The starting design is a 71-residue minibinder that lays two helices against a GNAT family acetyltransferase from Bacteroidota. All structures and binding outcomes here are computed, and none has been tested by experiment.

Target sequence: MPSQISGLSKQTLPVYQIKTGYANMQVTAIHQYLSQQSYWAGGIPLETVDTALKNSFCIGAFTENKQVGFARLITDYSTFAYLADVYILENHRKQGLSKAMMTHLMELPWVGSLRRLMLATKDAHELYRQFGFGSPLKPELLMEITRPGIYLKKKQ

Starting design: QLSGRERAKLARKIRITEAEIAQAERQMVKAKNPPGPESESEKEKRSDHLANLRRKRSALQALLARLKAQQ

Co-folded model of the target and the binder:
Amino acid sequence: MPSQISGLSKQTLPVYQIKTGYANMQVTAIHQYLSQQSYWAGGIPLETVDTALKNSFCIGAFTENKQVGFARLITDYSTFAYLADVYILENHRKQGLSKAMMTHLMELPWVGSLRRLMLATKDAHELYRQFGFGSPLKPELLMEITRPGIYLKKKQ
Amino acid sequence: QLSGRERAKLARKIRITEAEIAQAERQMVKAKNPPGPESESEKEKRSDHLANLRRKRSALQALLARLKAQQ
């Protein structure tokens, strides 16, 4: 058990733990980040976050009982998963936490049995290539409906 | 017949899959025992969460059976 996270030894870095499952997630902290800081989910209601997490496979990074990183798989555990809502709090970036969460996920045998794993990323392509993600082989087969600003109040 | 390395990899997959099933079962116990009174909306969301956990357990039990058949 670490007696110190920083300051008094040659290893002054925080000690991190990876945990999975909705019960380990600090829903209020996740909501605060997604709603206030994310570029993709601004204004998301707390109730919507809680519902999403309850219906996903959740993974988080923790230090000193504080959640500092999160990701979730939207999945049926059998054929498909979409990796969503990946973040690390700014003060904890560049510590390998995204890689640690991805390593944990990719070591799960049921994840290795899925026909397809997908994600969308603005700027982390090199991270995900390390785990075998690449551009879609046939991007023309993918279609979407987007609803930009869906969580933001609009004029009536 | 599997090599020693192949047997070790398979055993690891089996152990991890068993742990994931056990985790799902613990989460189901927690979800079945809410800490206090619930609104109708909260009951519905708890029901959805339980259904998700049952799907996880079912999928992983099927995977476990396939892995054990390879031993």
């Amino acid at each position: 058990m670490p007696s110190q996270i920083s300051g008094l030894s040659k290893q002054t870095l925080p000690v991190y733990q990876i945990k999975t499952g909705y019960a380990n997630m600090q829903v209020t902290a996740i909501h605060q980040y997604l709603s206030q800081q994310s570029y993709w989910a601004g204004g998301i209601p707390l109730e919507t976050v809680d519902t999403a997490l309850k219906n996903s496979f959740c993974i988080g990074a923790f230090t000193e009982n504080k959640q500092v990183g999160f990701a979730r798989l939207i999945t049926d555990y059998s054929t498909f998963a979409y990796l969503a809502d990946v973040y690390i709090l700014e003060n904890h970036r560049k510590q390998g936490l995204s890689k640690a969460m991805m390593t944990h996920l990719m070591e799960l045998p049921w994840v290795g049995s899925l026909r397809r794993l997908m994600l969308a990323t603005k700027d982390a392509h090199e991270l995900y290539r390390q785990f075998g993600f690449g551009s879609p082989l046939k991007p023309e087969l993918l279609m979407e409906i987007t609803r930009p600003g869906i969580y933001l109040k609009k004029k009536q | 017949q599997l090599s020693g390395r192949e047997r070790a990899k398979l055993a690891r997959k089996i152990r991890i899959t068993e742990a994931e099933i056990a985790q799902a079962e613990r989460q189901m116990v927690k979800a079945k025992n809410p800490p206090g009174p619930e609104s109708e909306s909260e009951k519905e969301k708890r029901s959805d969460h339980l259904a998700n956990l049952r799907r996880k357990r079912s999928a992983l039990q099927a995977l476990l059976a396939r892995l054990k058949a390879q031993q």

On binder helix 1, Arg12 forms a salt bridge with target Glu107, while Lys13 and Ile16 rest on target Pro109. Binder Glu20 lies against target Leu108 and hydrogen-bonds to Trp110, and binder Gln23 hydrogen-bonds to target Thr20.

On helix 2, Lys45 pairs with target Glu47, His49 meets target Tyr22 and Lys54, and Asn52 meets target Asn55 and Tyr77. Binder Lys56 and Ala59 also touch that tyrosine, and binder Leu60 and Leu63 lean on target Trp110. Each mutant is made from the template, meaning the best design so far.

## Mutant 1: position 13

Our calculations indicate that aspartate in place of Lys13 favors complex formation with the target. Old and new side chains alike rest on target Pro109, and the salt bridge from binder Arg12 to target Glu107 disappears, so the contacts do not explain the gain. A shorter or negatively charged side chain may suit this part of helix 1. Asp13 is carried forward into the template.

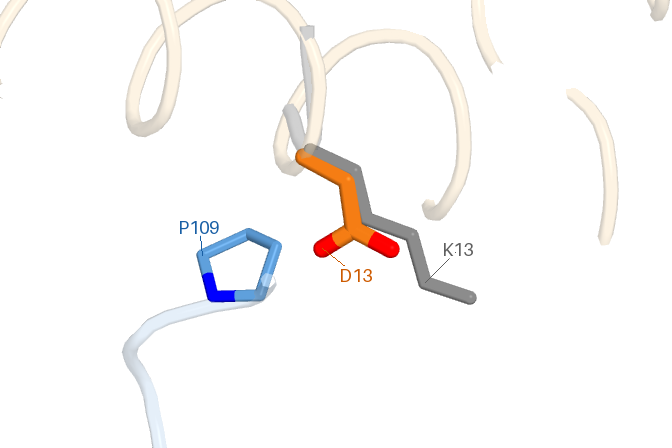
Aspartate (orange) in place of binder Lys13 (gray), with target Pro109 in blue. Here and below, any dashes link polar atoms that lie close in one sampled model; the text follows the consensus of the predictions, so the two can differ.

## Mutant 2: position 13

With glutamine in place of Asp13, predicted engagement of the target wanes. Glutamine touches target Pro109 just as aspartate does. The difference may lie in its extra length or its lack of charge, which this mutation cannot separate. Asp13 stays.

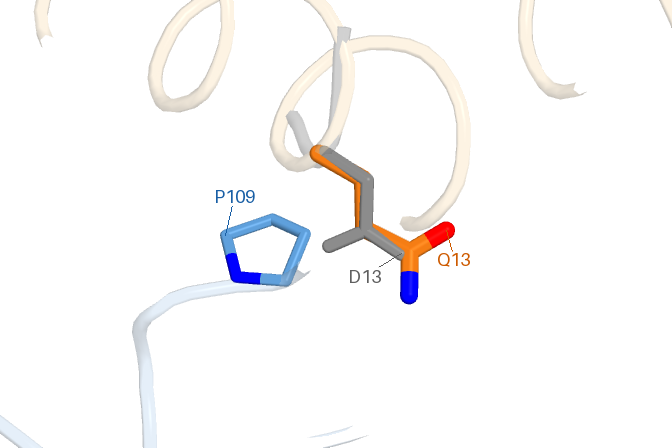
Glutamine in place of binder Asp13, with target Pro109.

## Mutant 3: position 56

Modeling places the mutant with valine in place of Lys56 far below the template. Lysine reaches from helix 2 to target Phe57 and Tyr77, whereas valine reaches only Tyr77. Binder Asn52 gains a hydrogen bond to the backbone of target Lys54, but binder His49 loses its own. The template's hydrogen bonds from Glu20 to target Trp110 and from Ser41 to target Glu47 also go. Lysine's long hydrocarbon stem probably covers the aromatic rings in a way that a short, branched side chain cannot.

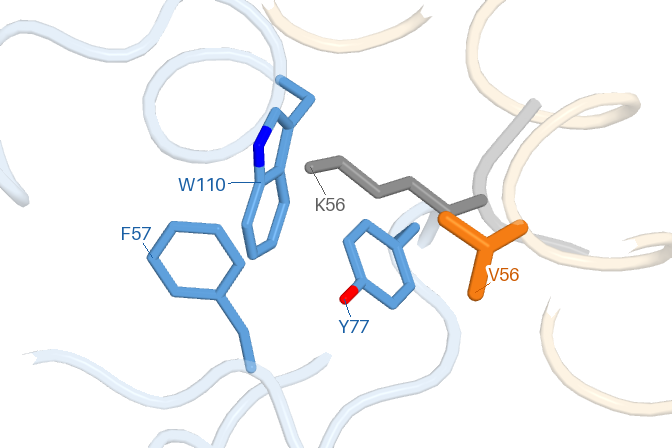
Valine in place of binder Lys56, with target Phe57, Tyr77 and Trp110.

## Mutant 4: position 27

For leucine in place of Gln27, the direction of predicted binding is steeply downward. This helix 1 glutamine only grazes the target stretch from Thr20 to Ala23, and leucine grazes Ala23 alone. One turn away, binder Gln23 stops hydrogen-bonding to target Thr20, and binder Ser41 releases target Glu47. A nonpolar side chain seems poorly matched to the backbone of this stretch and may unsettle its neighbor.

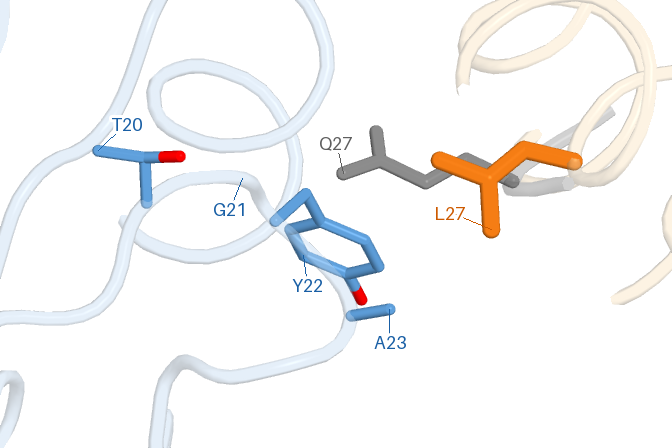
Leucine in place of binder Gln27, with target Thr20, Gly21, Tyr22 and Ala23.

## Mutant 5: position 23

Against the template, serine in place of Gln23 loses on predicted affinity. Glutamine hydrogen-bonds to the backbone and side chain of target Thr20, while serine finds no lasting contact. Binder His49 also loses its bond to the backbone of target Lys54. Serine is polar, but probably too short to span the gap from helix 1.

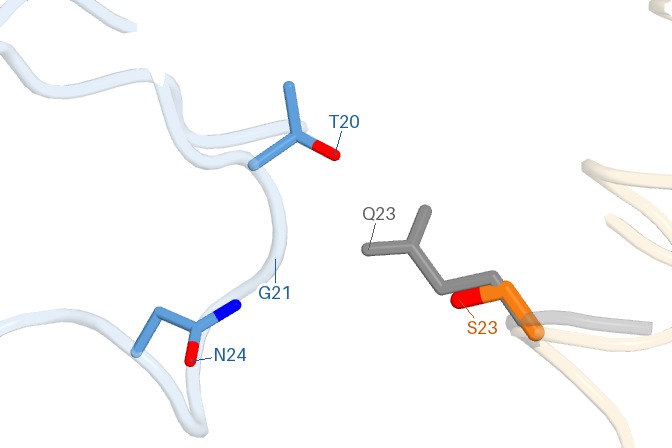
Serine in place of binder Gln23, with target Thr20, Gly21 and Asn24.

## Mutant 6: position 20

Our calculations indicate that lysine in place of Glu20 strongly disfavors complex formation. In the template, this helix 1 glutamate lies against target Leu108 and hydrogen-bonds to Trp110. The mutant cannot be placed reliably on the target, so its contacts are unknown. A carboxylate can accept a hydrogen bond from tryptophan and a charged amine cannot, which may account for the loss.

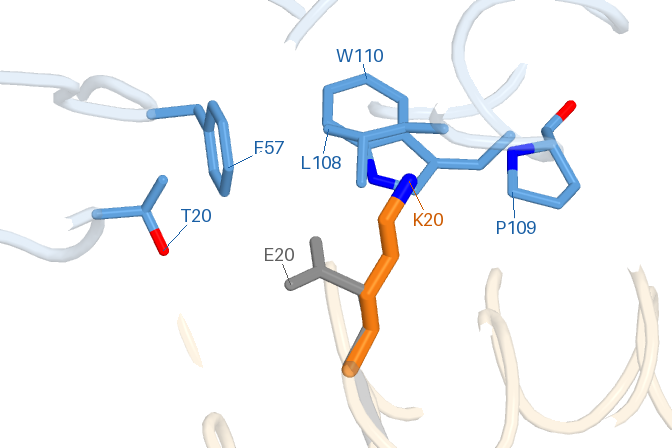
Lysine in place of binder Glu20, laid onto the template's pose, with target Thr20, Phe57, Leu108, Pro109 and Trp110.

## Mutant 7: position 16

With lysine in place of Ile16, modeled engagement of the target falls sharply. Isoleucine gives helix 1 a nonpolar contact with the ring of target Pro109, and the lysine mutant has no trustworthy bound arrangement. A likely reason is the cost of drawing a charge away from water and onto a hydrophobic surface.

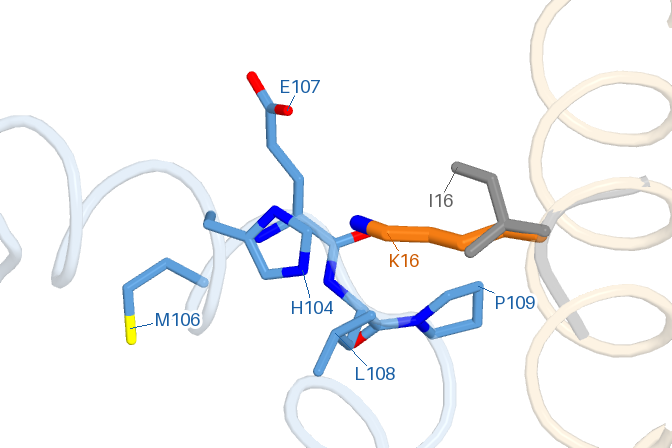
Lysine in place of binder Ile16, laid onto the template's pose, with target His104 and Met106 through Pro109.

## Mutant 8: position 59

The computed ranking puts methionine in place of Ala59 far below the template. Alanine's methyl group, on helix 2, sits against target Tyr77. With methionine, the binder's position on the target becomes uncertain and no new contacts can be read. The helix may pass too close to the tyrosine to leave room for a long side chain.

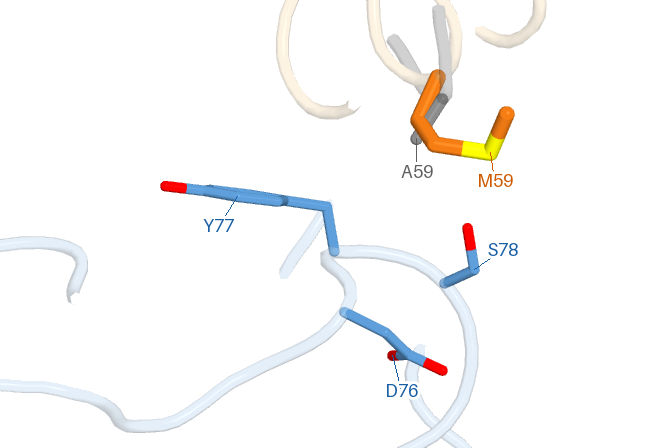
Methionine in place of binder Ala59, with target Asp76, Tyr77 and Ser78.

## Mutant 9: position 52

Valine in place of Asn52 sends predicted binding downward. Asparagine, on helix 2, rests against target Asn55 and Tyr77 and hydrogen-bonds to the tyrosine. Valine keeps only the Asn55 contact, and the bonds from binder Glu20 to target Trp110 and binder Ser41 to target Glu47 are lost. Without a polar group, valine presumably cannot hold Tyr77 as the amide does.

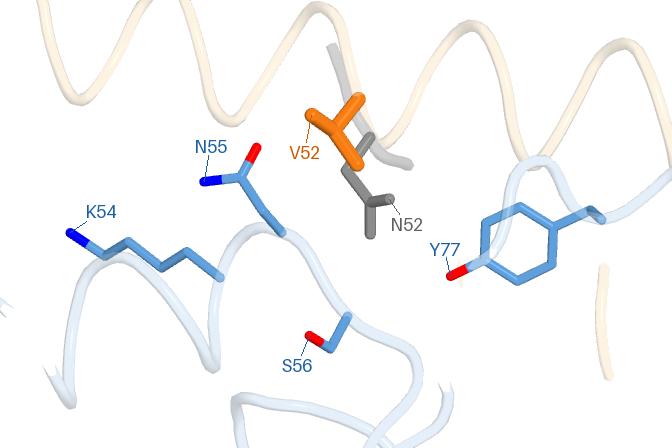
Valine in place of binder Asn52, with target Lys54, Asn55, Ser56 and Tyr77.

## Mutant 10: position 52

Against the template, arginine in place of Asn52 loses heavily on predicted affinity. Arginine still touches target Asn55 and makes new hydrogen bonds to the target backbone at Asn55 and Thr75. However, it gives up asparagine's hold on target Tyr77, and binder Ser41 parts from target Glu47. The new bonds apparently do not compensate for putting a long, charged side chain where a compact one fits.

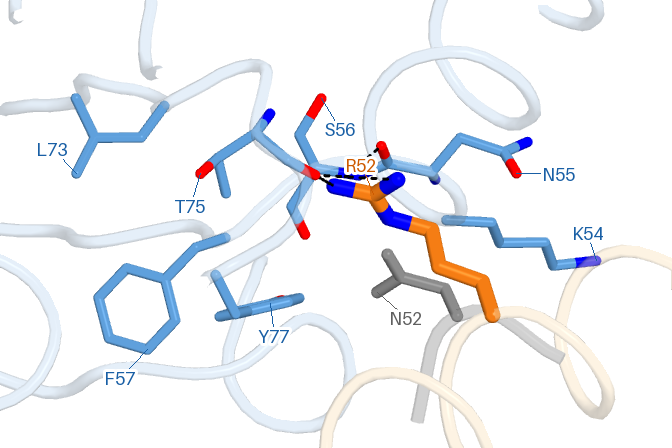
Arginine in place of binder Asn52, with target residues including Asn55, Thr75 and Tyr77.

## Mutant 11: position 30

The calculations indicate that tryptophan in place of Lys30 disfavors complex formation. Lysine, on helix 1, only brushes target Ala23. The indole ring settles against that alanine, but binder Glu20 loses its hydrogen bond to target Trp110. Added bulk at the edge of the interface may shift the helix enough to disturb a more useful contact farther along.

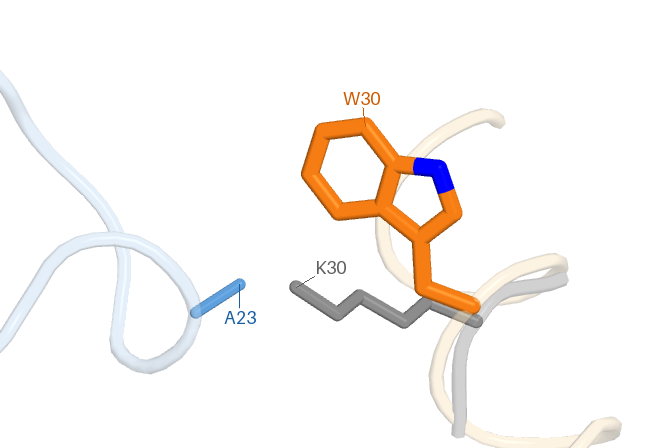
Tryptophan in place of binder Lys30, with target Ala23.

## Mutant 12: position 23

With phenylalanine in place of Gln23, predicted engagement of the target weakens greatly. The ring cannot reproduce glutamine's hydrogen bonding to target Thr20 and merely skims Thr20, Gly21 and Asn24. Binder Glu20, Ser41 and His49 also lose their bonds to target Trp110, Glu47 and the Lys54 backbone, respectively. Losses this widespread suggest that the bulky ring disturbs the seating of both helices.

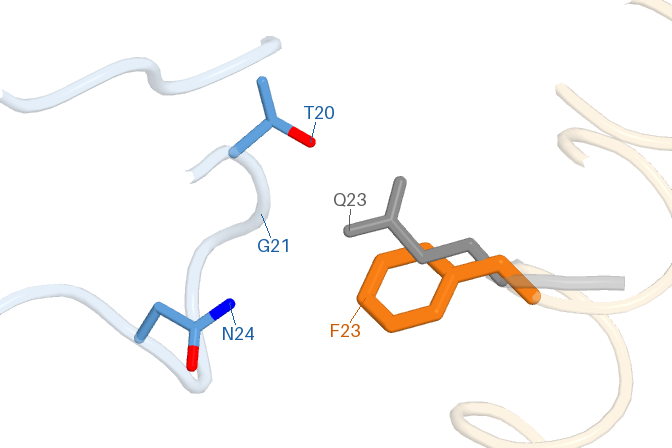
Phenylalanine in place of binder Gln23, with target Thr20, Gly21 and Asn24.

## Mutant 13: position 48

Modeling ranks methionine in place of Asp48 below the template. This helix 2 aspartate has only a glancing contact with target Asn55. Methionine comes near target Thr51, Lys54 and Asn55 without settling on any of them. The contacts offer little explanation, though a nonpolar side chain may be a poor match for such a polar patch.

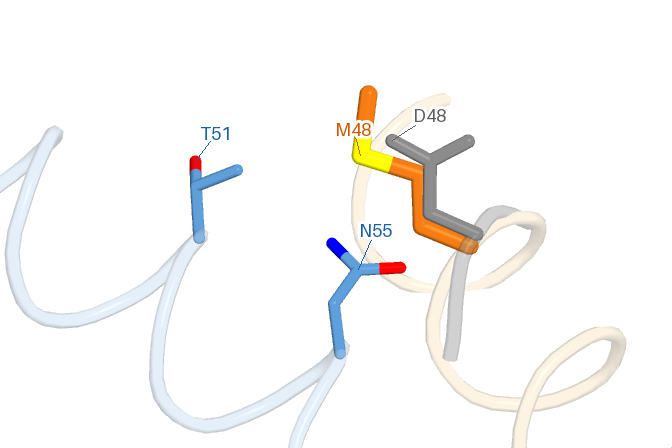
Methionine in place of binder Asp48, with target Thr51 and Asn55.

## Mutant 14: position 52

For glutamine in place of Asn52, computed binding moves sharply downward. Glutamine keeps the contact with target Asn55 and the hydrogen bond to Tyr77, but no longer lies against the tyrosine. The bonds from binder Glu20 to target Trp110 and binder Ser41 to target Glu47 disappear. The extra methylene may push the binder out of position. Since glutamine and arginine both cost more than valine, length seems to matter here as well as hydrogen bonding.

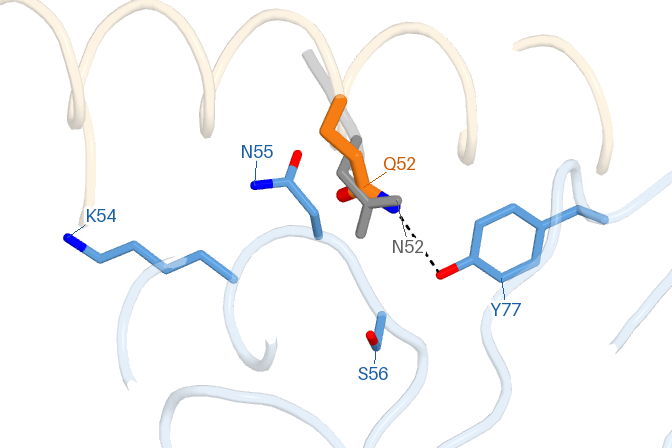
Glutamine in place of binder Asn52, with target Lys54, Asn55, Ser56 and Tyr77.

## Mutant 15: position 13

Methionine in place of Asp13 loses to the template on expected affinity. The contact with target Pro109 persists, and binder Glu20 even gains one with target Phe57, so the contacts leave the decline unexplained. Aspartate now outranks lysine, glutamine and methionine, consistent with a preference for a short or acidic side chain.

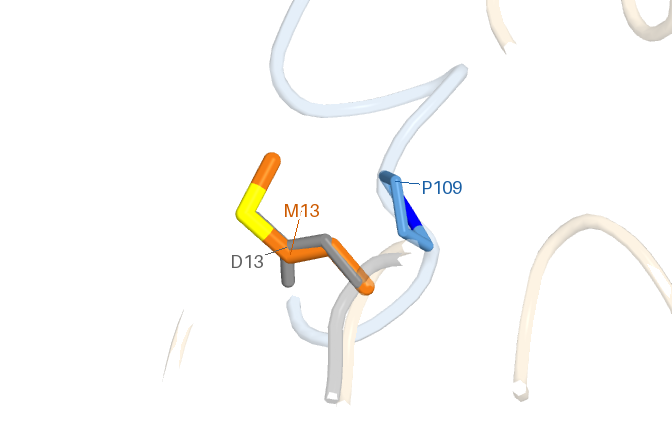
Methionine in place of binder Asp13, with target Pro109.

## Mutant 16: position 23

Our calculations indicate that isoleucine in place of Gln23 works against complex formation. Hydrogen bonding to target Thr20 is gone, isoleucine makes no persistent contact of its own, and binder Glu20 loses its bond to target Trp110. Together with serine and phenylalanine, this suggests that the position needs both reach and a polar tip.

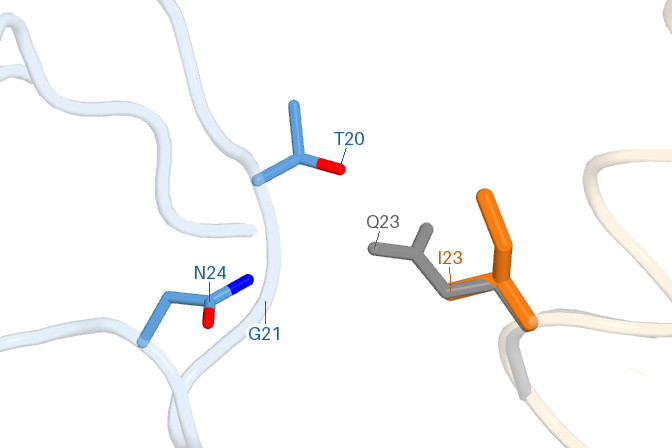
Isoleucine in place of binder Gln23, with target Thr20, Gly21 and Asn24.

## Mutant 17: position 27

With glutamate in place of Gln27, predicted engagement of the target intensifies. Where glutamine only grazes the surface, glutamate rests on target Gly21 and hydrogen-bonds to the backbone of Tyr22. A carboxylate is a stronger acceptor for a backbone NH than an amide is, and leucine's side chain cannot accept at all, which plausibly explains their order. The bond from binder Ser41 to target Glu47 is lost here too, so it appears dispensable. Glu27 joins Asp13 in the template.

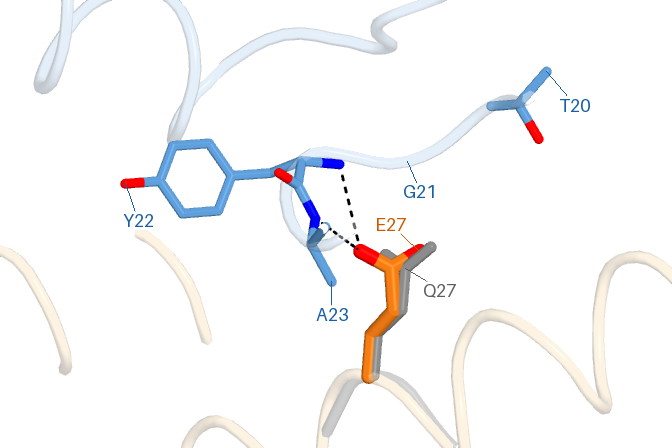
Glutamate in place of binder Gln27, with target Thr20, Gly21, Tyr22 and Ala23.

## Mutant 18: position 63

The computed ranking places tyrosine in place of Leu63 below the updated template. Leucine, on helix 2, lies against target Pro109 and Trp110. Tyrosine keeps those contacts and extends to target Ser113, so no lost contact accounts for the result. Its rigid ring and hydroxyl may fit this nonpolar patch less comfortably.

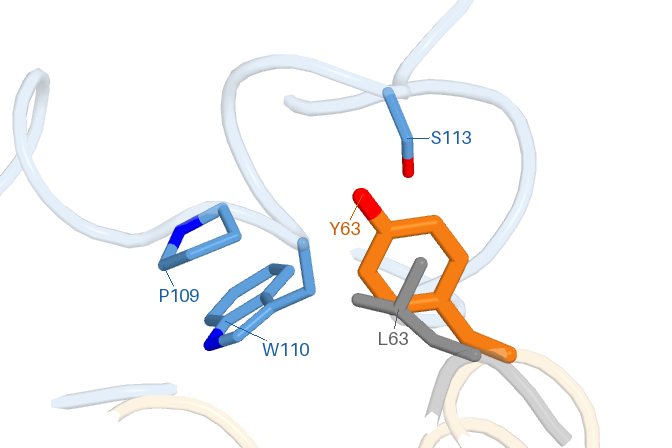
Tyrosine in place of binder Leu63, with target Pro109, Trp110 and Ser113.

## Mutant 19: position 49

Asparagine in place of His49 moves predicted binding downward. Histidine, on helix 2, sits against target Tyr22 and Lys54 and hydrogen-bonds to the Lys54 backbone. Asparagine still touches Lys54 but loses the hydrogen bond and the tyrosine contact. Elsewhere, binder Lys45 gains a contact with target Lys54, and binder Asn52 bonds to the backbone of target Ser56. These gains apparently do not replace a ring that can both pack and hydrogen-bond.

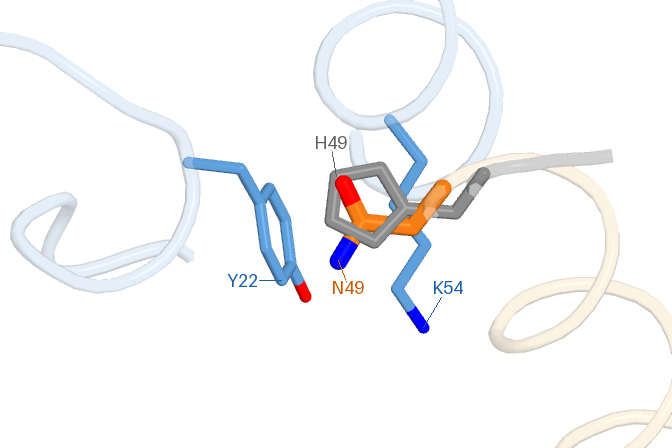
Asparagine in place of binder His49, with target Tyr22 and Lys54.

## The resulting design

The best design overall is mutant 17, which carries aspartate in place of Lys13 and glutamate in place of Gln27. It ranks far above the starting design in predicted binding, and its interface is modeled with confidence.

Final design: QLSGRERAKLARDIRITEAEIAQAEREMVKAKNPPGPESESEKEKRSDHLANLRRKRSALQALLARLKAQQ

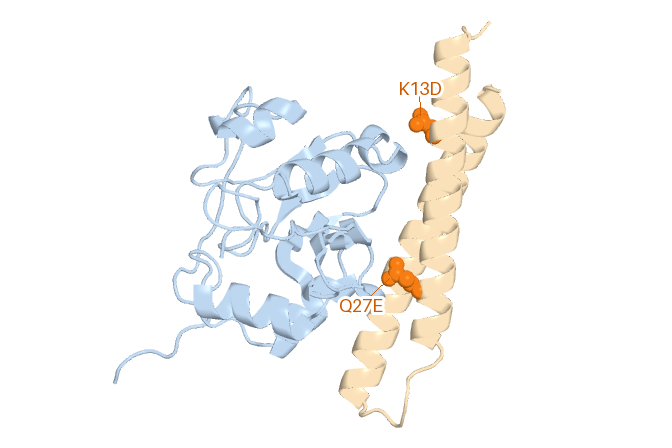
The whole final complex, with the target in pale blue, the binder in pale orange, and binder Asp13 and Glu27 as orange spheres.

## What this target wants from a binder

Along binder helix 1, the predictions favor nonpolar Ile16 against target Pro109, with short, acidic Asp13 beside it, although the reason for that preference is unclear. The other key positions on this helix call for polar side chains long enough to hydrogen-bond: Glu20 to target Trp110, Gln23 to target Thr20, and Glu27 to the backbone of target Tyr22.

Along helix 2, they favor a close fit around target Tyr77, supplied by the binder's compact Asn52 amide, small Ala59 and long Lys56, which also reaches target Phe57. The ring of binder His49 suits target Tyr22 and Lys54, and aliphatic Leu63 on the binder suits target Pro109 and Trp110. Binder Lys45 and Leu60 keep their contacts with target Glu47 and Trp110, respectively, but no mutation tests them.

The predictions argue against lysine at binder positions 16 and 20, nonpolar replacements at 23, 27, 48 and 52, larger side chains at 30, 52, 59 and 63, and smaller ones at 23, 49 and 56. Overall, they favor matching side-chain length and hydrogen-bonding chemistry to the target over adding bulk to touch more of it.